# Tuning a nanobody against a Paenibacillus NIPSNAP protein

The target is a NIPSNAP domain-containing protein from Paenibacillus, possibly just one domain of it: MCKVFVEYTIDQENRLTYLYYMQKIIKQTGLELFEGTDQPGLFIEIWSDVNYTDYESMKIERLNPIKGSVWESFEDMILGGLSKLHIWHFSNPHTE

The starting binder is a nanobody (VHH): QVQLQESGGGLVQPGGSLRLSCAASGRTSISYYISWFRQAPGKEREFVATAMSTGNFRFYADSVQGRFTVSRDNAKNTVYLQMNSLKPEDTAVYYCAIVAEDDNGEPNVYWGQGTQVTVSS

A model of the two together, with the target as the first chain:
């Protein structure tokens, strides 16, 4: 099982706009979205069943979005811009 | 370098259907994202849809959701845009695009040349 985690902090003034925007993405993609219980504005996206090759492309696109794409708006909403977006690929630990 | 080639555009009546193809060639592996954009005369280019390489996850602009479907054939390194229930406002040049690393490891956006779709009575 593989998952991709995308982490960033949303500027407080953009919170409502961000959440409205993400509802559409969640509906179409099925990603899971969480906010830090003790860290208001810190969000984590969880994407399931994304293999490593797809993660590599996903990382490039999220950090370098095509102009006009759905991901471009994140530059303006993320506190500190896309340089503060962090993305990782995780898989189940092996016992061997 | 990555090269993208769109095809399948044409003239169609309102309510009709067309299937666009985007074939990728060059030094890229199949990307997680191949995206469709369109540009009507005098308008800015706008996002249409993205095909993700795994699962059935697709992402569509509101204006086309429910009418357009993206699919892919990884063996042919090709992404398709099935356009149904076409309307005059769908008239545009349709482009496919990908973000990929160039020979220096730097990310770049690669665009196809475009294919014209005209919806008219």

Everything said here about structures and binding comes from computation, not measurement. Residues are numbered sequentially along each chain, without an antibody numbering scheme.

The site includes helical target residues (K24, I25, Q28, T29 and much of the stretch from T53 to E61), the strand residues W47 and S48, and two loops, one running from D49 to N51 and the other carrying N64, I66, S69 and V70. The starting nanobody meets it with all three CDRs and part of its framework. Each variant below is compared with its parent, the best design up to that point.

## N56R

With N56R in place, the target is predicted to be engaged about as well as by the parent. The binder's N56, in CDR2, has no stable contact, whereas arginine forms a salt bridge with the target's D49. Exposed ion pairs often gain little over their separate interactions with water, which may apply here. The parent stays.

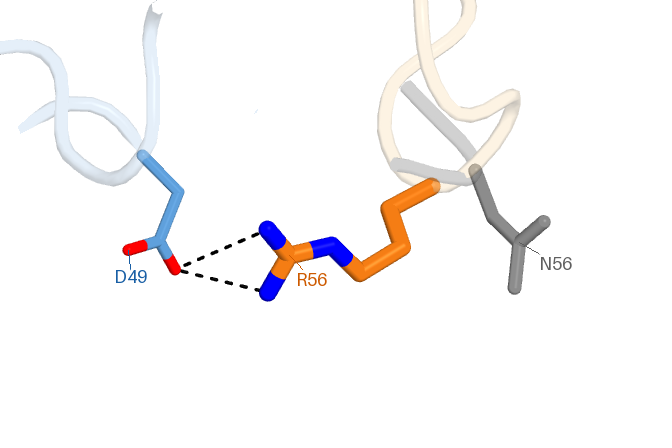
N56R beside the target's D49, with the old side chain in gray, the new one in orange and the target in blue. Only one of the repeated predictions is pictured each time, with dashes for its possible hydrogen bonds; a bond that most other predictions lack is treated as absent in the text.

## F59T

Against the parent, F59T comes out weaker in the prediction. The binder's F59, also in CDR2, lies against the target's K24, I25, Q28 and V70. With threonine, no reliable pose emerges, so the new contacts are unknown. A small polar side chain probably cannot cover the surface that the ring does. Phenylalanine stays.

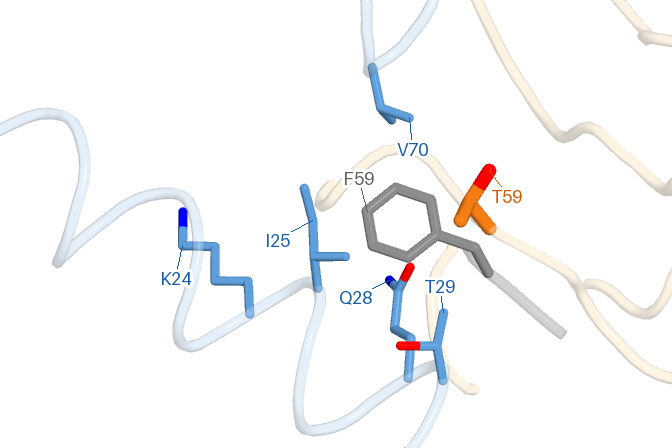
F59T with the target's K24, I25, Q28, T29 and V70.

## V99P

The V99P variant is predicted to engage the target more strongly than the parent does. Valine at this CDR3 position touches the target's I60 and I66. Proline keeps I60, trades I66 for S57 and E61, and has a backbone hydrogen bond to S57.

Neighbors shift too. The binder's M52 gains the target's D54 and M58 as Y32 loses them, and the binder's Y33 exchanges packing on W71 for S57. Proline restricts the backbone, which may seat the loop better against this helix. This variant becomes the parent.

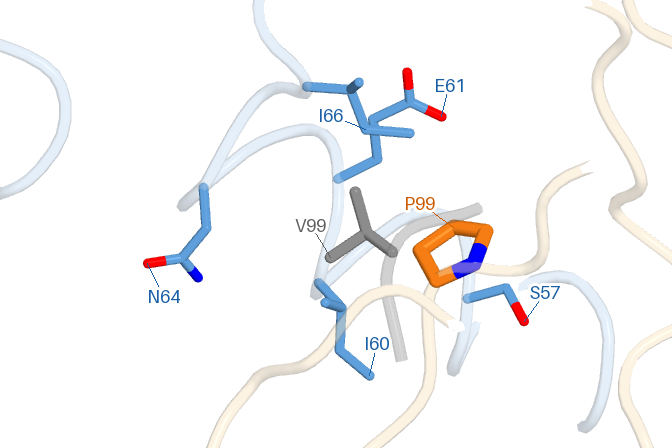
V99P with the target's S57, I60, E61, N64 and I66.

## T54Y

When T54Y is modeled, the complex is destabilized. The binder's T54, in CDR2, hydrogen-bonds to the backbone of the target's D49 and rests against N51. Tyrosine only grazes the target's D49 and D54. The binder's S53 also loses its hydrogen bonds to N51 and D54, and F57 leaves the target's S48. The ring seems too bulky for this close polar fit, and the replacement is dropped.

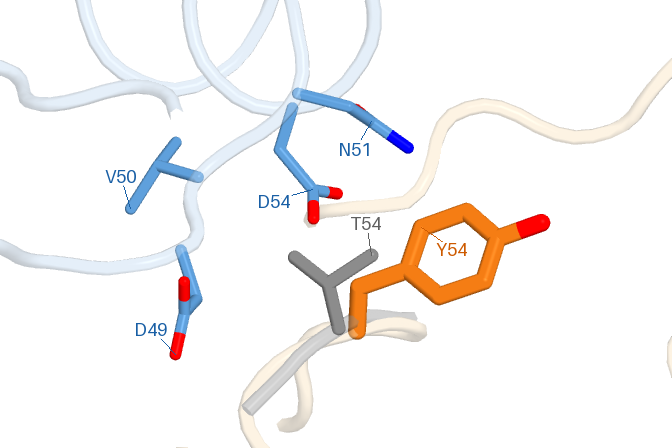
T54Y with the target's D49, V50, N51 and D54.

## N108V

With N108V in place, predicted binding is about level with the parent's. The binder's N108, in CDR3, only brushes the target's I60, and valine finds no lasting partner. Some packing by the binder's M52 and F57 disappears, without evident cost. The position appears peripheral, and asparagine is kept.

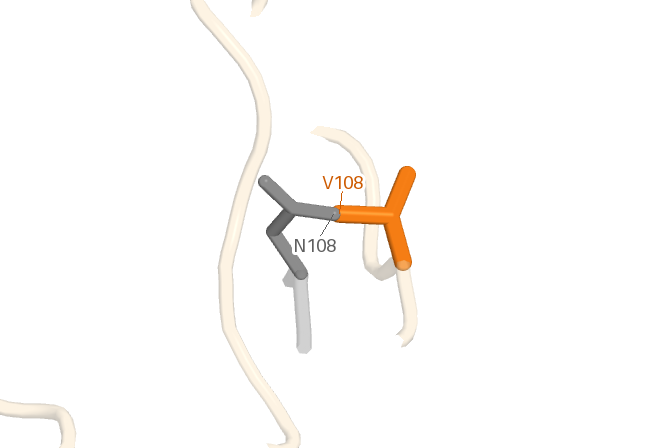
N108V, with no target residue close enough to be drawn.

## Y32E

Compared with the parent, Y32E gives stronger predicted binding. By now the binder's Y32, in CDR1, only skims the target's N51, T53 and D54. Glutamate has just a glancing contact with D54, another acid, so its own contacts do not explain the gain.

The effect may be indirect. The binder's T54 gains a hydrogen bond to the backbone of the target's N51, and G55 pairs backbone to backbone with D49. Meanwhile, the binder's M52, S53 and F57 lose their respective contacts with W47, N51 and S48. Y32E joins V99P in the parent.

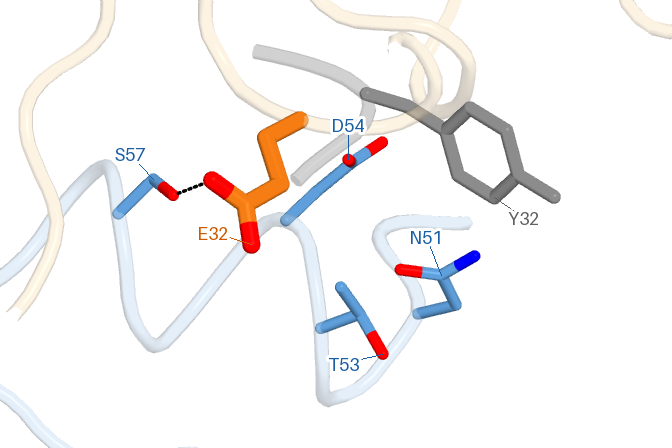
Y32E with the target's N51, T53, D54 and S57.

## T54Q

The T54Q variant is predicted to engage the target far less strongly than the parent does. The binder's threonine now hydrogen-bonds to the target's N51 backbone and to D54. Glutamine still touches N51 but loses these bonds, and the binder's G55 separates from the D49 backbone. Together with T54Y, this suggests that polarity is not enough: the polar group probably needs to sit close to the main chain. Threonine stays.

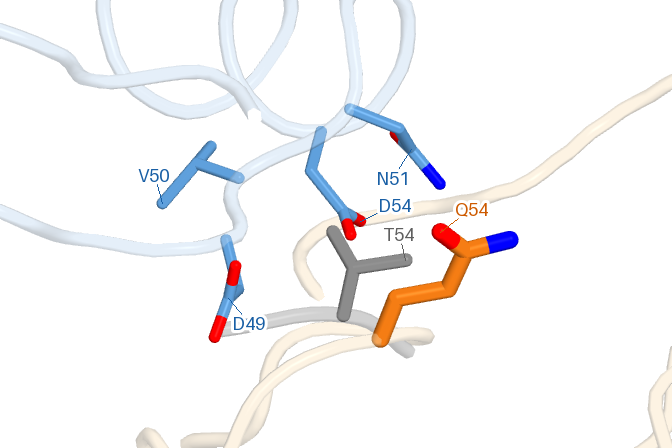
T54Q with the target's D49, V50, N51 and D54.

## Y33N

When Y33N is modeled, the complex is greatly destabilized. The binder's Y33, in CDR1, lies across the target's S57, M58 and E61 and hydrogen-bonds to W71. Asparagine keeps S57 and makes a hydrogen bond to E61, but loses M58 and W71. Elsewhere, the binder's E101 gains the target's I60 while F37 loses S69. The new hydrogen bond apparently cannot make up for the ring's broad contact, and the parent is unchanged.

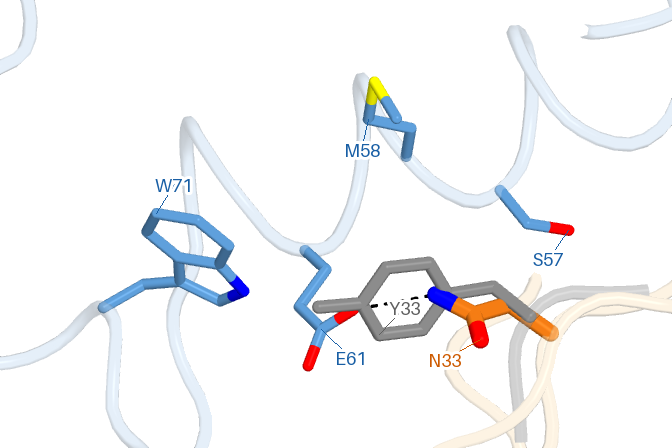
Y33N with the target's S57, M58, E61 and W71.

## P99H

With P99H in place, the target is predicted to be engaged far worse than by the parent. Histidine touches the target's I60, E61 and I66 and hydrogen-bonds to E61 and the N64 backbone, which looks attractive. But proline's contacts with S57 vanish, the binder's Y33 loses M58, and CDR2 loses contacts with V50 and N51. The larger residue may unseat the surrounding loops. Proline is retained.

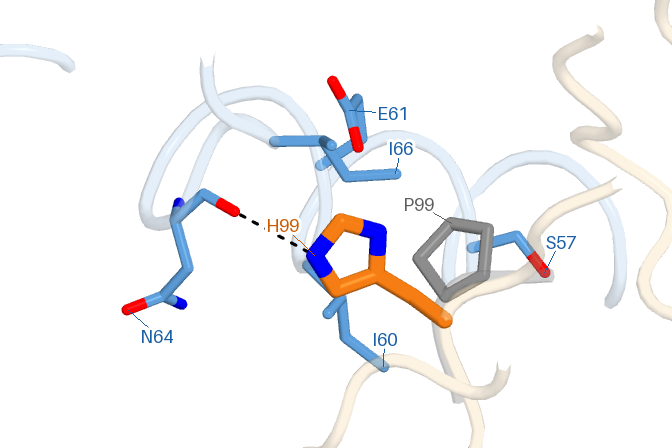
P99H with the target's S57, I60, E61, N64 and I66.

## Y33I

Set against the parent, Y33I is far weaker in the prediction. Isoleucine has neither the flat ring that lies on the target's S57, M58 and E61 nor the hydroxyl that can reach W71. The modeled pose is too uncertain to describe new contacts, but hydrophobicity alone seems insufficient. Tyrosine stays.

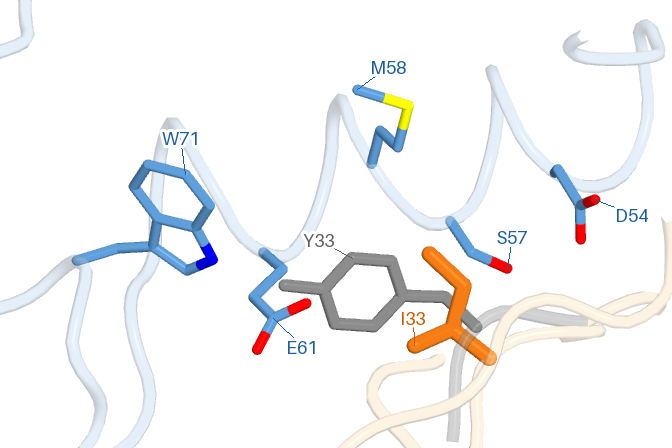
Y33I with the target's D54, S57, M58, E61 and W71.

## T54I+G55V+R58T

The T54I+G55V+R58T variant is predicted to bind far less strongly than the parent. All three replacements are in CDR2. Isoleucine loses threonine's hydrogen bonds to the target's N51 and D54. Valine loses glycine's backbone bond to D49 and merely grazes S48 and V50. The binder's position 58 stays marginal to the target's Q28 and T29, and F59 loses I25.

Branched nonpolar residues plausibly suit this polar turn poorly, though no single replacement can be blamed. None is carried forward.

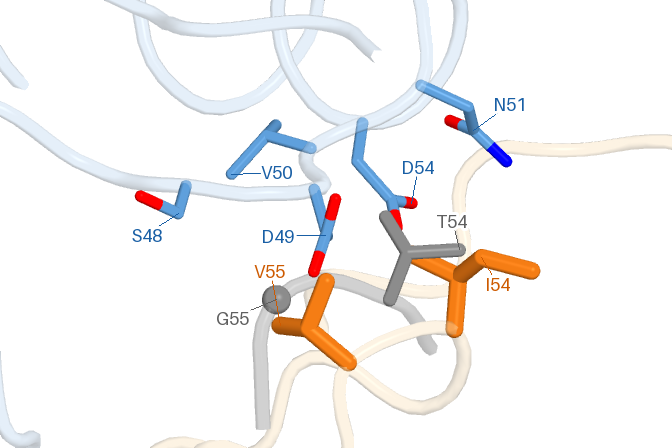
T54I and G55V with the target's S48, D49, V50, N51 and D54.

## P99V

When P99V is modeled, the complex is greatly destabilized. Valine returns to the target's I60 and I66, giving up S57 and E61. The binder's E32 picks up S57 and E101 picks up I60, but T54 and G55 lose their bonds to the N51 and D49 backbone. As with histidine, the disturbance reaches CDR2, suggesting that proline helps position the whole binder. It remains in the parent.

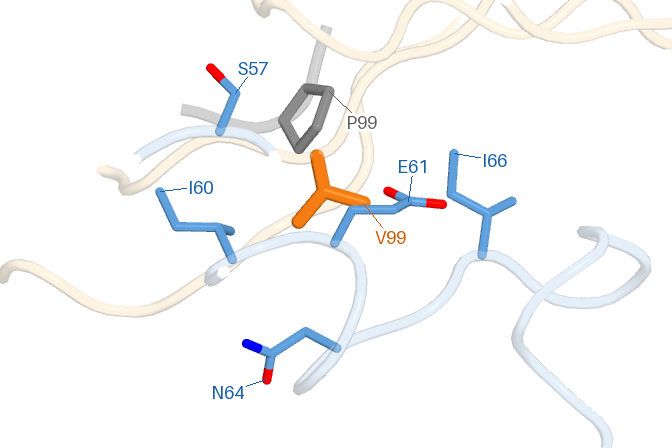
P99V with the target's S57, I60, E61, N64 and I66.

## Y33W

With Y33W in place, predicted binding falls far below the parent's. Tryptophan covers the target's S57, M58 and W71, with a hydrogen bond to E61 in place of tyrosine's to W71. The binder's M52 gains W47, but T54 and G55 lose their bonds to the N51 and D49 backbone. The larger ring may fit only by displacing CDR2. The replacement is dropped.

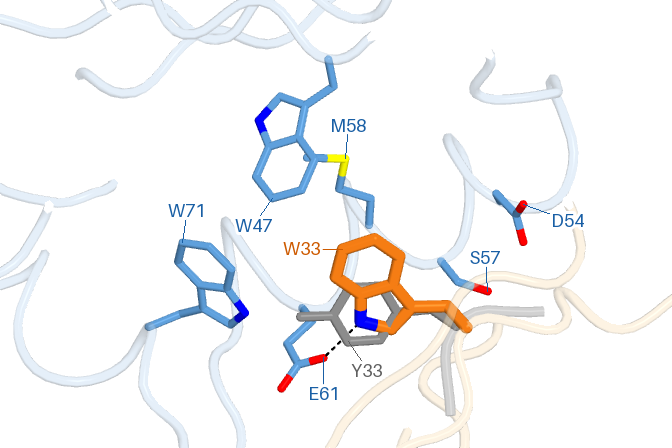
Y33W with the target's W47, D54, S57, M58, E61 and W71.

## S31G+N56R+F57Y

Relative to the parent, S31G+N56R+F57Y is predicted to bind more strongly. In CDR1, glycine only brushes the target's T53 and D54, as serine does. In CDR2, R56 swaps a faint contact with the target's T29 for a salt bridge with D49. The binder's Y57 keeps phenylalanine's contacts with T29 and W47, loses W71, adds S48 and V50, and hydrogen-bonds to the S48 backbone.

Around them, the binder's Y33 moves its hydrogen bond from W71 to E61, M52 regains W47, and S53 bonds to the D49 backbone, while T54 loses bonds to the target's N51 and D54. N56R alone was neutral in the starting design, and the other replacements are not isolated, so the gain belongs to the set. All three enter the parent.

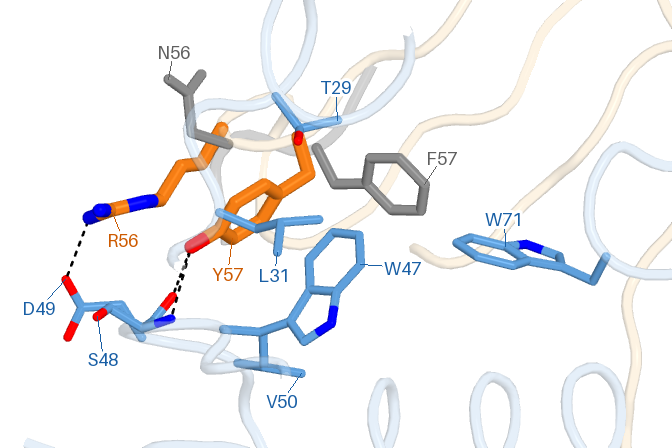
F57Y and N56R with target residues including T29, W47, S48, D49 and V50.

## Y33R+S53Y+R56K

The Y33R+S53Y+R56K variant is predicted to engage the target far less strongly than the parent does. R33 forms a salt bridge with the target's E61 but gives up tyrosine's contacts with D54, S57 and M58. Y53 keeps serine's backbone bond to D54 and loses the one to D49, while K56 preserves the D49 salt bridge. The binder's E32 also leaves D54, and P99 loses its packing on S57, although Q65 and E101 gain contacts.

Losing Y33 is a plausible cause given the earlier variants, but the effects cannot be separated. The parent stands.

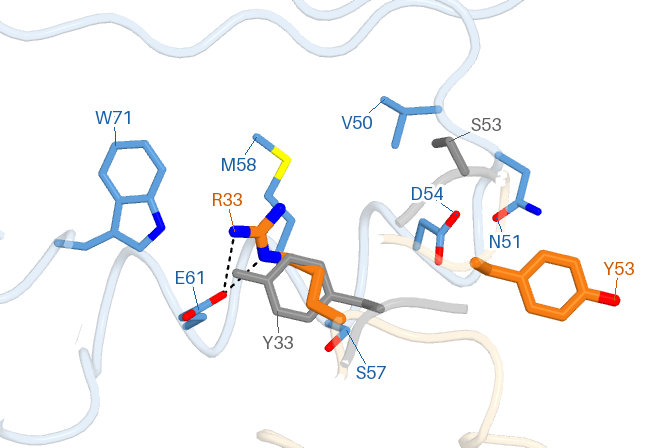
Y33R and S53Y with target residues including N51, D54, S57, M58 and E61.

## R56S

When R56S is modeled, the complex is greatly destabilized. Serine cannot replace the salt bridge to the target's D49 and makes no steady contact, and the binder's F37 loses S69. Since the same bridge brought no clear gain in the starting design, its value seems to depend on its surroundings, perhaps the neighboring Y57. Serine may also suit the loop less well than the original asparagine. Arginine stays.

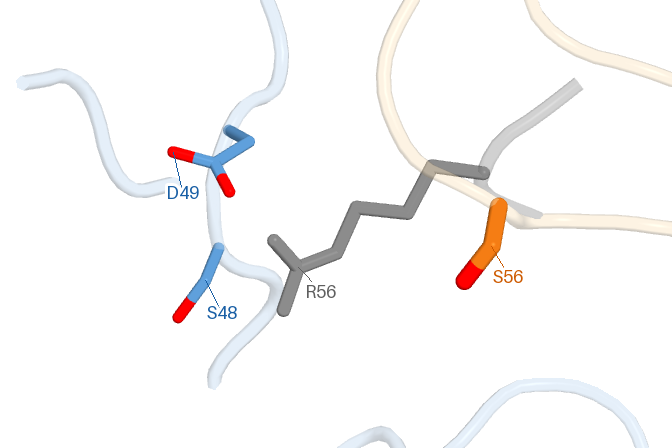
R56S with the target's S48 and D49.

## Y33W in the parent carrying Y57

With Y33W in this newer parent, the target is again predicted to be engaged far worse. Tryptophan lies against the target's W47, D54 and M58, losing tyrosine's contacts with S57 and E61. The binder's M52 loses W47 and M58, as though crowded out. New hydrogen bonds from the binder's S53 and Q65 do not appear to compensate, and tyrosine is kept.

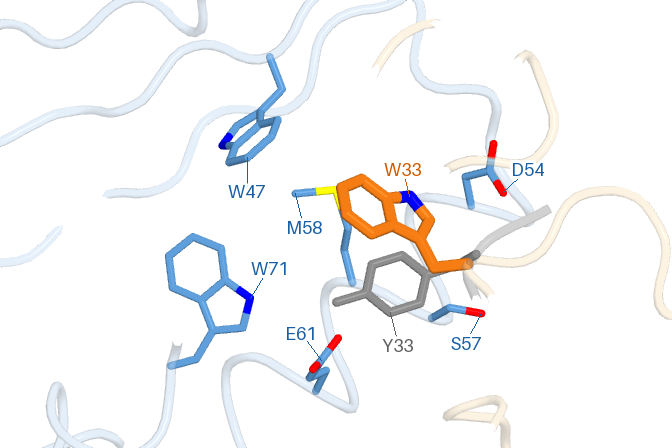
Y33W with the target's W47, D54, S57, M58, E61 and W71.

## The resulting design

The best design carries S31G+Y32E+N56R+F57Y+V99P: QVQLQESGGGLVQPGGSLRLSCAASGRTSIGEYISWFRQAPGKEREFVATAMSTGRYRFYADSVQGRFTVSRDNAKNTVYLQMNSLKPEDTAVYYCAIPAEDDNGEPNVYWGQGTQVTVSS

It is predicted to bind far better than the starting nanobody, and its modeled interface is a confident one.

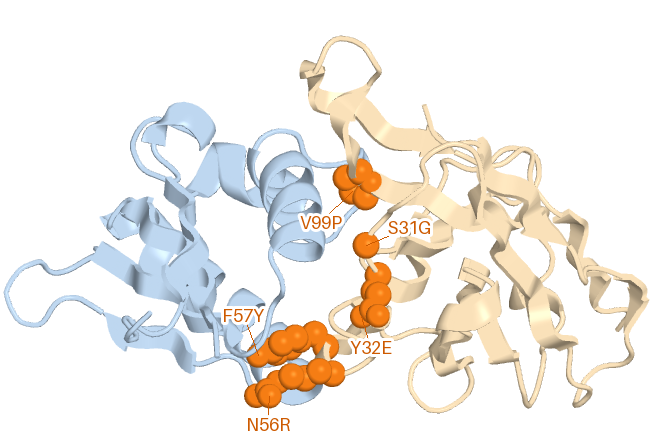
The whole complex, with the target in pale blue, the binder in pale orange and the side chains that differ from the start as orange spheres.

## What this target wants from a binder

Along the target's S57 to E61 helix, the predictions favor tyrosine at binder position 33 and proline at 99. Tyrosine combines a flat ring of suitable size with a hydrogen-bonding tip, and asparagine, isoleucine and tryptophan all fall far short. Proline outperforms both valine and histidine. Glutamate is favored over tyrosine at 32 despite lying near the target's D54, for reasons the contacts leave unclear.

Around the target's W47 to N51, the predictions favor a compact CDR2 turn of S53, T54 and G55, flanked by M52 for packing, R56 for the D49 salt bridge and Y57 for the S48 backbone. Support for Y57, like that for G31, comes only from a combined variant. The binder's F59 supplies a large nonpolar face for the target's I25, Q28 and V70.

The framework contributes in the model too, though it is never varied: the binder's F37, F47 and W111 cover the target's I66 to V70 loop, Y60 bonds to Q28, and D62 pairs with K24.

The predictions argue against enlarging binder position 54, shrinking 59, or removing the charge at 56 once the surrounding loop has been remodeled. They also discourage accepting a new hydrogen bond or salt bridge at the expense of the fit around Y33 and P99.